# Mutating a nanobody against thioredoxin

The target is thioredoxin from Bacillales.

Target sequence: MIEWTKEEFNDFLKSQSTGLAYFYTPLCGTCAMASKMLEVTEAVMPELKIAKIDLNYIPELALKFKVMSVPCLVFIKEGEVKEMIYAFRSVPYLLTKVREFFA

Starting nanobody, numbered sequentially along the chain: QVQLVESGGALVQPGGSLRLSCAASGFMSEYDVYRWYRQAPGKEREWVAGIMELVGLIKYEDSVKGRFTISRDDARNTVYLQMNSLKPEDTAVYYCAKLEILPSLDVYYYWGQGTQVTVSS

The predicted pose of the binder on its target:
């Protein structure tokens, strides 16, 4: 996963791009496992690009998208949020969600 | 230790067909990812096809779509690449690869030695 700045994420939305964003904070106890699940998901699907965003630097996004907690995986299509998930469950679950989103 | 052994590479005329085999040592988990890569002389190794049985994930590089089919036979511990309508640009050494994903979410990569495919008149 690639760490993004606020500016990079805003540019992504303005360009009406499609992809996934992973919201986390450094002190999040469950984010370590969530990050590892997403790294494996990227390894299985190498064309997949997941942006990694520390919400401490972009708190206004939490309000805008109504992010309730971290870890949070956000599905974005043509600049629009389509789904947000908070329970990552398993790598097979994540792979199924990603495959269906890009189908 | 995982070992992968490719076979079936040959010289074939344009428009011909070949089936490559990748024999895997040990158990073939449905959680494992199997891939074919190829490397033409003077070029970088490129991904060709991949399969993960657990979620029915099967994908192909655009230039081989509709011509190549990846499959696995768990009873024989073997992964196949059926190659139809072969073109001179398909000439390469073909490598089988395994992505092993452990319950700990640790990931290990394994490679075969390769098998030569030559498409020429």
């Amino acid at each position: 996963m690639i760490e993004w700045t606020k500016e990079e994420f805003n540019d992504f939305l303005k360009s009406q791009s499609t992809g996934l964003a992973y919201f986390y904070t450094p002190l999040c106890g469950t984010c370590a496992m969530a990050s590892k699940m997403l790294e494996v998901t990227e390894a299985v699907m190498p064309e997949l690009k997941i942006a990694k965003i520390d919400l401490n630097y972009i708190p206004e996004l939490a309000l805008k998208f109504k992010v309730m907690s971290v870890p949070c995986l956000v599905f974005i299509k043509e600049g629009e949020v389509k789904e947000m998930i908070y329970a990552f469950r398993s790598v097979p679950y994540l792979l199924t969600k990603v495959r269906e989103f890009f189908a | 230790q995982v070992q992968l052994v490719e076979s079936g590479g040959a010289l074939v005329q344009p428009g011909g067909s070949l089936r490559l085999s990748c024999a895997a040592s040990g158990f073939m988990s449905e959680y494992d990812v199997y891939r074919w890569y190829r490397q033409a002389p003077g070029k970088e190794r490129e991904w060709v096809a991949g399969i993960m049985e657990l979620v029915g994930l099967i994908k192909y590089e655009d230039s081989v779509k509709g011509r190549f089919t990846i499959s696995r036979d768990d009873a024989r511990n073997t992964v196949y690449l059926q190659m139809n309508s072969l073109k001179p640009e398909d000439t390469a050494v073909y490598y089988c690869a395994k992505l092993e994903i452990l319950p700990s979410l640790d990931v290990y990569y394994y490679w075969g030695q390769g098998t030569q495919v030559t498409v020429s008149s």

Every structure and binding outcome here comes from computation rather than from experiment.

## Mutant 1: R35K, D106P, Y109F

R35K, D106P and Y109F are predicted to diminish binding sharply, so the starting design remains the parent, the best design so far. In the parent, Arg35 hydrogen-bonds to the target backbone at Ala43 and Val44, Asp106 forms a salt bridge with target Lys36, and Tyr109 grazes target Ala43. The mutant cannot be placed reliably on the target. Lysine offers fewer hydrogen-bond donors than arginine and proline has no charge, so both polar anchors may suffer.

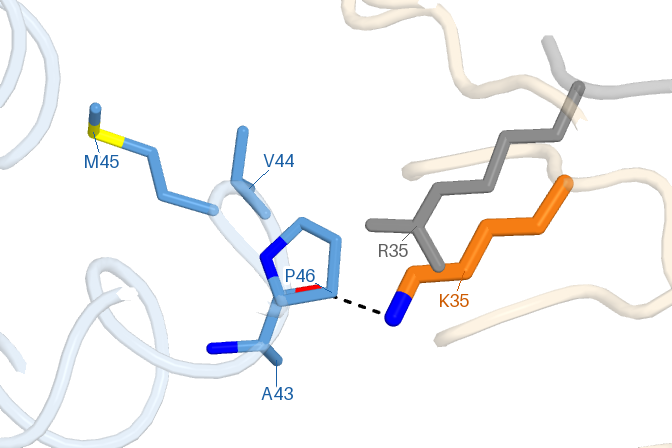
R35K beside target Ala43, Val44, Met45 and Pro46, with the old side chain gray, the new one orange and target residues blue. In every panel, a dashed line is a polar contact in that particular model; a bond that most other predictions lack is treated as absent in the text.

## Mutant 2: R35Y, K59H, L105W

With R35Y, K59H and L105W, predicted affinity is essentially unchanged, and the parent stays. Binder Tyr35 keeps the backbone bond to target Ala43, loses the one to Val44 and meets Pro46. Binder His59 trades a salt bridge with target Glu47 for a hydrogen bond. The larger Trp105 reaches target Val91, and the binder's framework Trp47 settles against target Pro46 and Glu47. The added surface may simply offset weaker polar interactions.

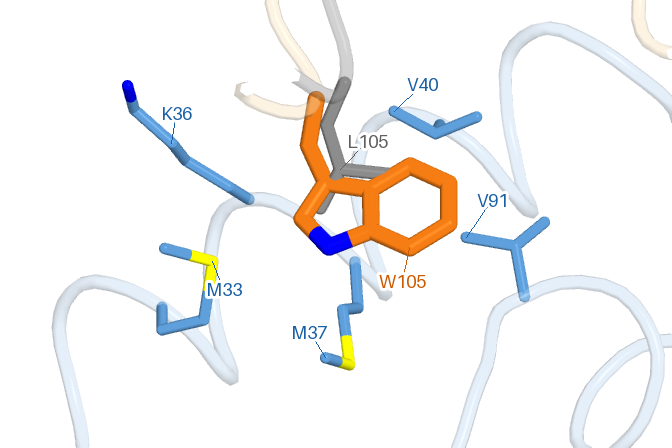
L105W among target Met33, Lys36, Met37, Val40 and Val91.

## Mutant 3: Y31M, M52I, L99M

The predicted effect of Y31M, M52I and L99M is neutral, and none is kept. Binder Met31 still touches target Pro92, and binder Met99 still covers target Ala43 and Val44. Binder residue 52 shifts from target Leu95 to Val44, while binder Leu57 picks up target Arg99. These sites seem to tolerate conservative hydrophobic exchanges.

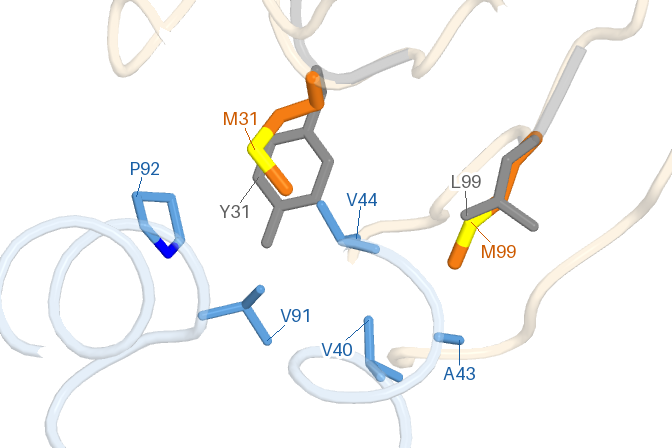
L99M and Y31M with target Val40, Ala43, Val44, Val91 and Pro92.

## Mutant 4: V55W, L99G, L105V

V55W, L99G and L105V bring a large predicted loss and are dropped. The parent's Val55 rests on target Pro92 and Leu95, its Leu99 on Ala43 and Val44, and its Leu105 on Lys36 and Met37. No dependable binding mode emerges for the mutant. Tryptophan may crowd the first site, while glycine and valine probably underfill the others.

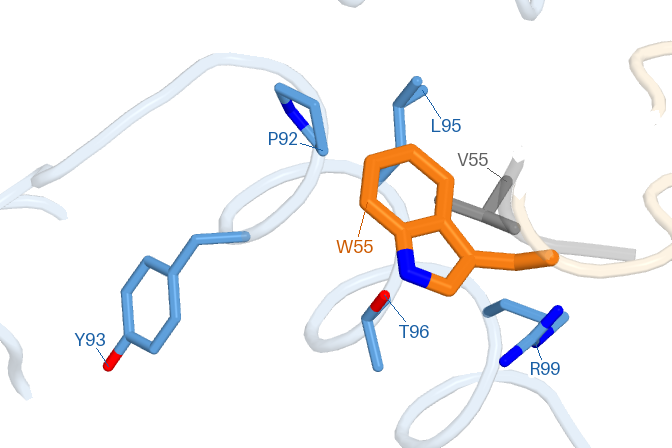
V55W laid onto the parent's pose, near target Pro92, Tyr93, Leu95, Thr96 and Arg99.

## Mutant 5: L57V, L99Y

Predicted affinity falls steeply with L57V and L99Y, so the parent stands. Its Leu57 only brushes the target, whereas its Leu99 lies against target Ala43 and Val44. Since flexible methionine is tolerated at binder position 99, a rigid ring may be too bulky there. However, the mutant's placement is uncertain, and L57V could contribute.

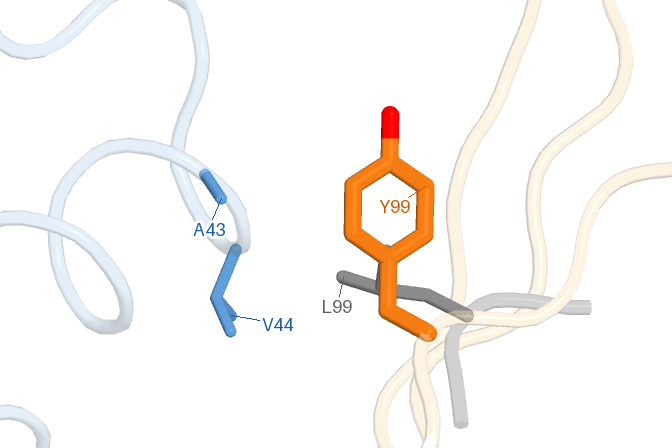
L99Y next to target Ala43 and Val44.

## Mutant 6: V107L, Y109R

V107L and Y109R are predicted to boost binding, and this mutant becomes the parent. Binder residue 107 contacts target Val40 before and after, and binder residue 109 still only skims target Ala43. Leucine's longer reach may cover Val40 more snugly, but the unchanged contacts do not reveal which mutation helps.

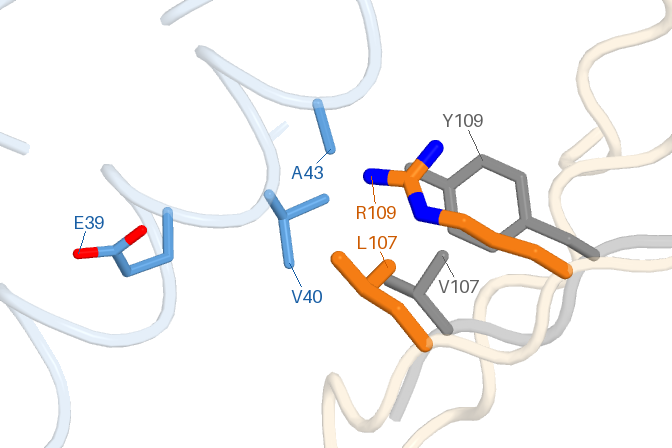
V107L and Y109R with target Glu39, Val40 and Ala43.

## Mutant 7: M52V, D106S, L107D, R109G

For M52V, D106S, L107D and R109G, the predicted effect is strongly negative, and all are discarded. With no trustworthy complex, we reason from the parent. Valine shortens a side chain that reaches target Val44 and Leu95, serine gives up the salt bridge to target Lys36, and aspartate puts a charge where leucine covers target Val40. Any of these could be costly.

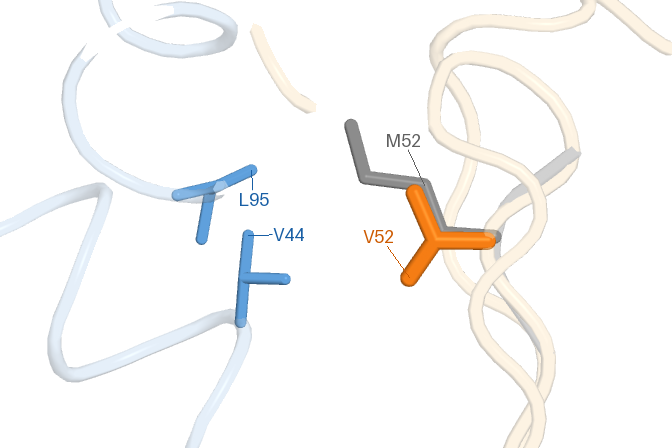
M52V superimposed on the parent's pose, with target Val44 and Leu95.

## Mutant 8: M28L, Y31R, R35Y, Y108R

M28L, Y31R, R35Y and Y108R give a predicted gain, and all pass into the new parent. Binder residues 28, 31 and 108 have no persistent target contact before or after. Binder Tyr35 preserves the backbone bonds to target Ala43 and Val44 and adds contact with Pro46. Elsewhere, binder Trp47 meets target Glu47 and binder Leu57 meets target Met45 and Arg99, while binder Gly56 loses a backbone bond to that arginine.

Tyrosine plausibly suits this site by combining a hydrogen-bond donor with a ring that can lie against proline. Still, R35Y also appears in the neutral mutant 2 and cannot take sole credit.

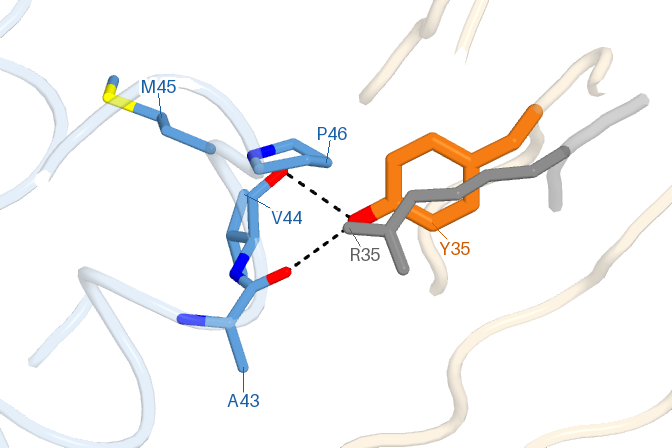
R35Y beside target Ala43, Val44, Met45 and Pro46.

## Mutant 9: Y35R, G56D, D106E, L107V

Predicted affinity falls with Y35R, G56D, D106E and L107V, and the parent is retained. Binder residues 35, 56 and 107 keep their partners, but Glu106 fails to hold the salt bridge to target Lys36. Binder Ser104 also loses its backbone bond to that lysine, and binder Leu99 leaves target Ala43 and Val44. Glutamate has aspartate's charge with an extra methylene, so geometry may matter here as well as charge.

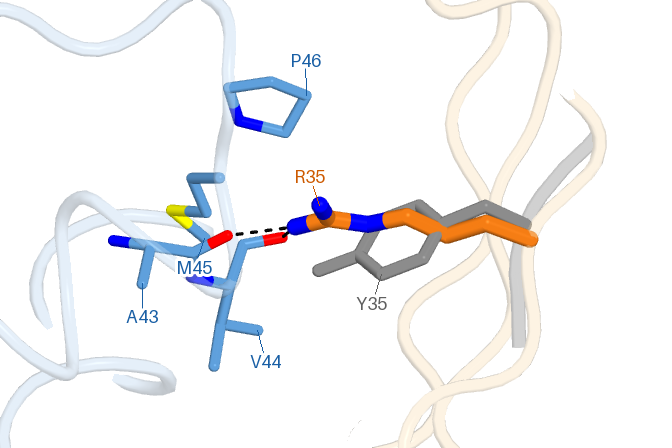
Y35R with target Ala43, Val44, Met45 and Pro46.

## Mutant 10: K59N, L105D

K59N and L105D produce a heavy predicted loss and are set aside. The mutant finds no convincing position on the target. Neutral asparagine cannot replace the salt bridge from binder Lys59 to target Glu47. Aspartate at binder position 105 might seem a match for target Lys36, but the leucine it replaces also touches Met37 and Val91, where burying a charge is probably expensive.

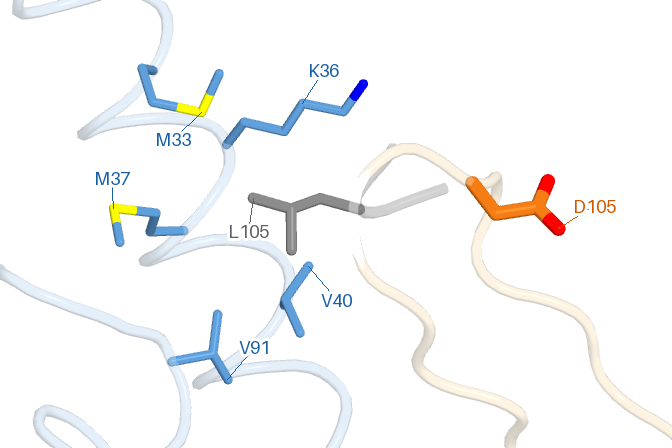
L105D laid onto the parent's pose, among target Met33, Lys36, Met37, Val40 and Val91.

## Mutant 11: V33K, Y35V, V55K

V33K, Y35V and V55K are predicted to diminish binding greatly, leaving the parent in place. The mutant's orientation is unresolved. In the parent, Val33 meets target Val44 and Val55 meets target Pro92 and Leu95, so both lysines would bring charge to nonpolar surfaces. Valine at binder position 35 also lacks a side-chain donor for the target backbone.

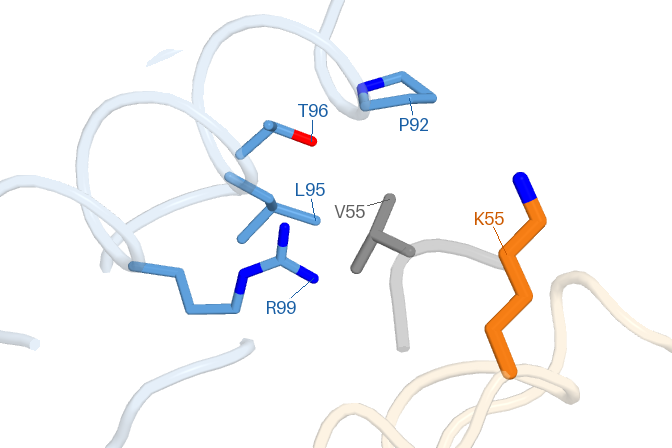
V55K overlaid on the parent's pose, near target Pro92, Leu95, Thr96 and Arg99.

## Mutant 12: V33L, Y35F, L105H, L107Y

Together, V33L, Y35F, L105H and L107Y have a strongly negative predicted effect and are not adopted. Phenylalanine keeps the ring of binder Tyr35 but removes its hydrogen-bonding hydroxyl. The other mutations add bulk or polarity against target Val44, Met37 and Val40. No reliable complex results, and the hydroxyl's contribution cannot be separated from the rest.

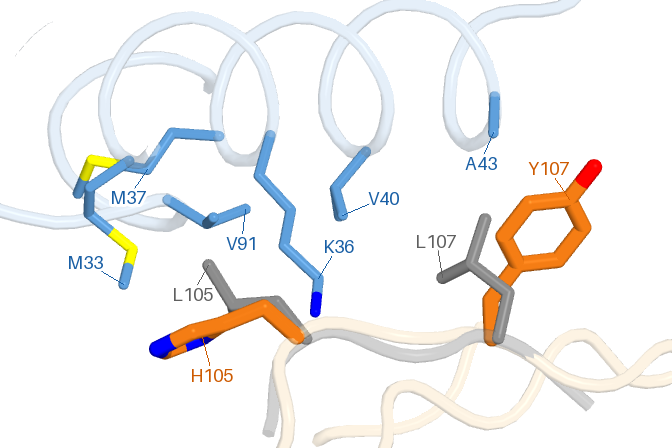
L105H and L107Y laid onto the parent's pose, with target Met33, Lys36, Met37, Val40, Ala43 and Val91.

## Mutant 13: V33A, Y35R, L107V, R109D

With V33A, Y35R, L107V and R109D, predicted affinity falls far below that of the parent, which stays. Binder Ala33 hardly reaches target Val44, and binder Arg35 bonds to the target backbone only at Ala43. Binder Val107 still meets target Val40, while Asp109 has no lasting partner. Because the starting design already has Arg35 and Val107, the loosened hold on target Val44 and the charge reversal at binder position 109 are natural suspects, though the reversions may add to the loss.

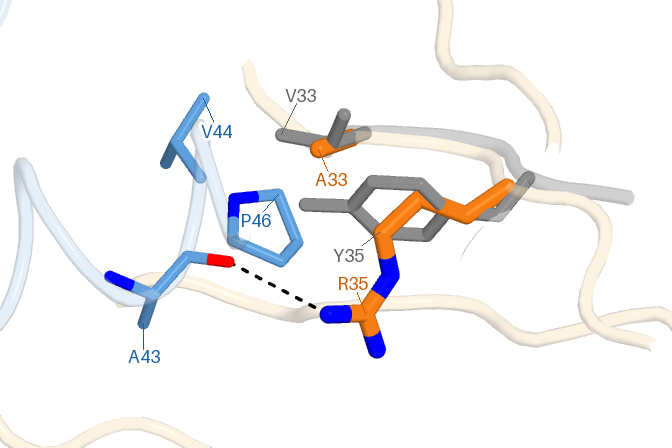
Y35R and V33A beside target Ala43, Val44 and Pro46.

## Mutant 14: M52P, G56N

M52P and G56N lead to a large predicted loss, and neither is kept. The parent's Met52 touches target Leu95, and its Gly56 lies at the edge of target Arg99. The mutant cannot be positioned with confidence. Introducing proline and removing glycine both restrict the backbone, so the binder's CDR2 loop may lose its shape.

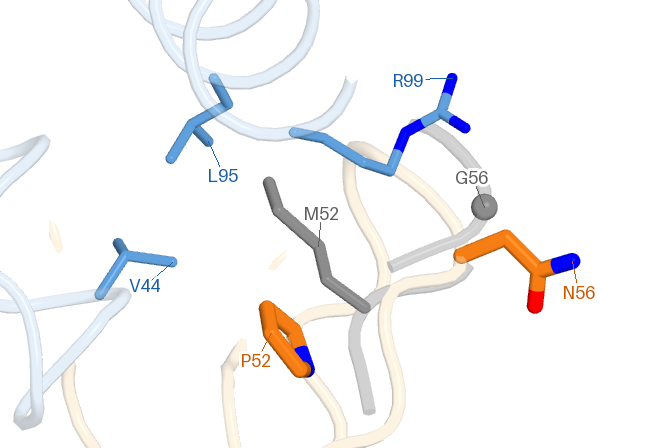
M52P and G56N with target Val44, Leu95 and Arg99.

## Mutant 15: S29D, G56D, S104T

Predicted affinity rises with S29D, G56D and S104T, making this mutant the parent. The contacts do not explain why. Binder Asp29 has no stable target partner, Asp56 only grazes target Arg99, and Thr104 keeps serine's backbone bond to target Lys36. Attraction between Asp56 and the arginine is conceivable, but no salt bridge appears, and G56D is also part of the predicted loss in mutant 9.

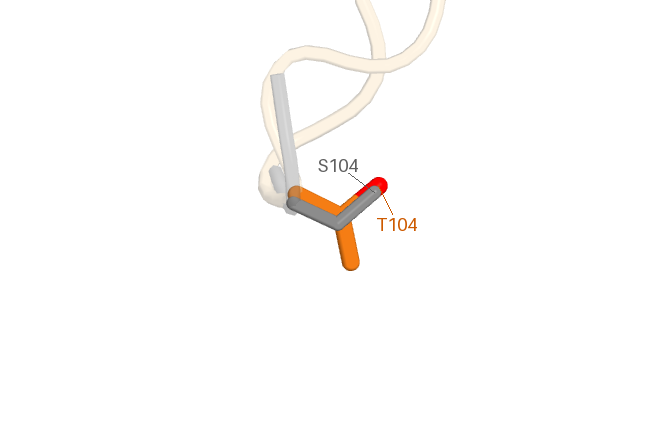
S104T, with no target residue near enough to be drawn.

## Mutant 16: L54G, D56T, L107F

The predicted effect of L54G, D56T and L107F is negative, so the parent holds. Binder Phe107 spreads across target Glu39, Val40 and Ala43, Thr56 makes a backbone bond to target Arg99, and binder Arg109 bonds to the backbone of target Ala43. However, binder residue 54 loses target Pro92, and binder Val55 loses target Leu95. The hydrophobic contacts of CDR2 may be worth more than these additions.

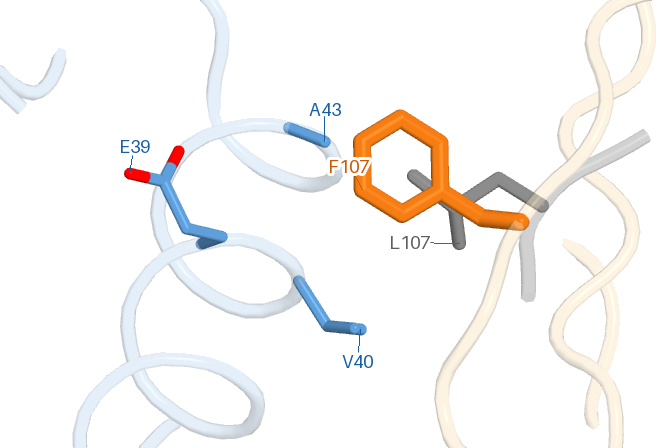
L107F against target Glu39, Val40 and Ala43.

## Mutant 17: V55L, L57F

V55L and L57F are predicted to diminish binding severely and are rejected. Binder Leu55 retains valine's contacts, and binder Phe57 adds target Val44 to Met45 and Arg99. Yet neighboring binder Leu54 comes away from target Pro92. Larger side chains may displace the loop, although this visible change seems modest for so large an effect.

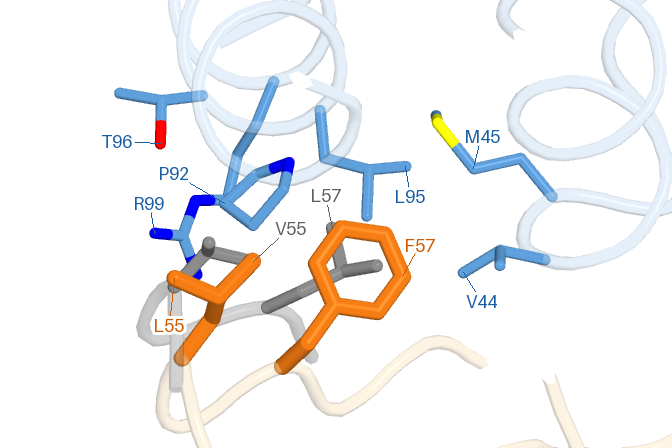
V55L and L57F among target Val44, Met45, Pro92, Leu95, Thr96 and Arg99.

## Mutant 18: Y35L, I101T

Y35L and I101T cause a major predicted loss, and the parent is unchanged. Binder Leu35 gives up the backbone bonds to target Ala43 and Val44, along with the packing against Val44 and Pro46. The smaller, more polar Thr101 scarcely reaches target Val40. A new contact between binder Lys59 and target Met45 apparently cannot make up for weakening both sites.

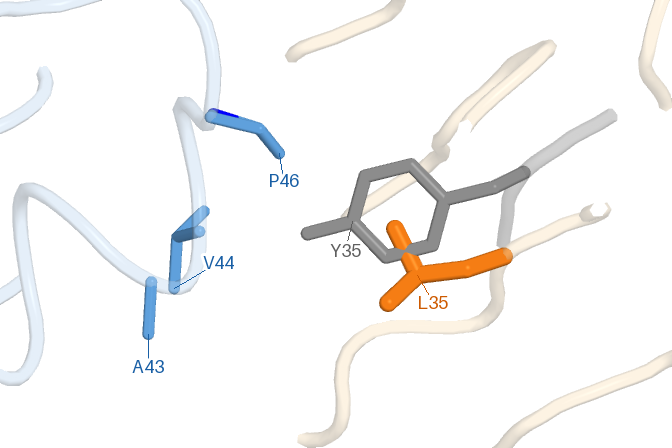
Y35L near target Ala43, Val44 and Pro46.

## The final design

The best design overall is mutant 15, which carries M28L, S29D, Y31R, R35Y, G56D, S104T, V107L, Y108R and Y109R. Its predicted binding is far better than that of the starting nanobody, and its interface is modelled with moderate confidence.

Final sequence: QVQLVESGGALVQPGGSLRLSCAASGFLDERDVYYWYRQAPGKEREWVAGIMELVDLIKYEDSVKGRFTISRDDARNTVYLQMNSLKPEDTAVYYCAKLEILPTLDLRRYWGQGTQVTVSS

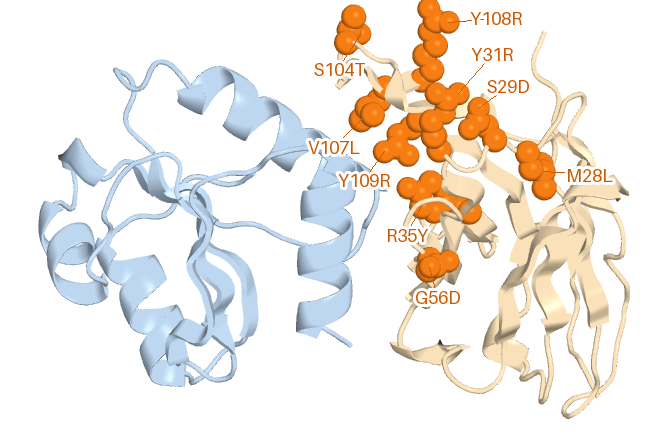
The whole final complex, with the target pale blue, the binder pale orange and side chains that differ from the start as orange spheres.

## What this target wants from a binder

The predictions favor closely fitted, medium-sized hydrophobic side chains over the target's helices. Binder Val33 and Leu99 cover the target's Ala43 and Val44 patch, Ile101 and Leu107 cover its Val40, and Leu105 lies along its Lys36 and Met37. In CDR2, Met52, Leu54 and Val55 cover target Pro92 and Leu95, while Leu57 meets target Met45 and Arg99.

Around this core, they favor well-placed polar anchors. Binder position 35 needs a long hydrogen-bond donor for the target backbone at Ala43 and Val44. Arginine can serve, but the best designs use tyrosine. Binder Lys59 pairs with target Glu47, which framework Trp47 also touches, and binder Asp106 pairs with target Lys36. Backbone bonds link binder residues 55 and 104 to target Arg99 and Lys36, respectively.

The predictions disfavor charges on the hydrophobic patches, broken salt bridges, shrinking binder residues 33, 54, 99 or 101, extra bulk at 55, 57 or 99, and proline at 52. Because every mutant combines mutations, each of these single-position preferences remains an inference.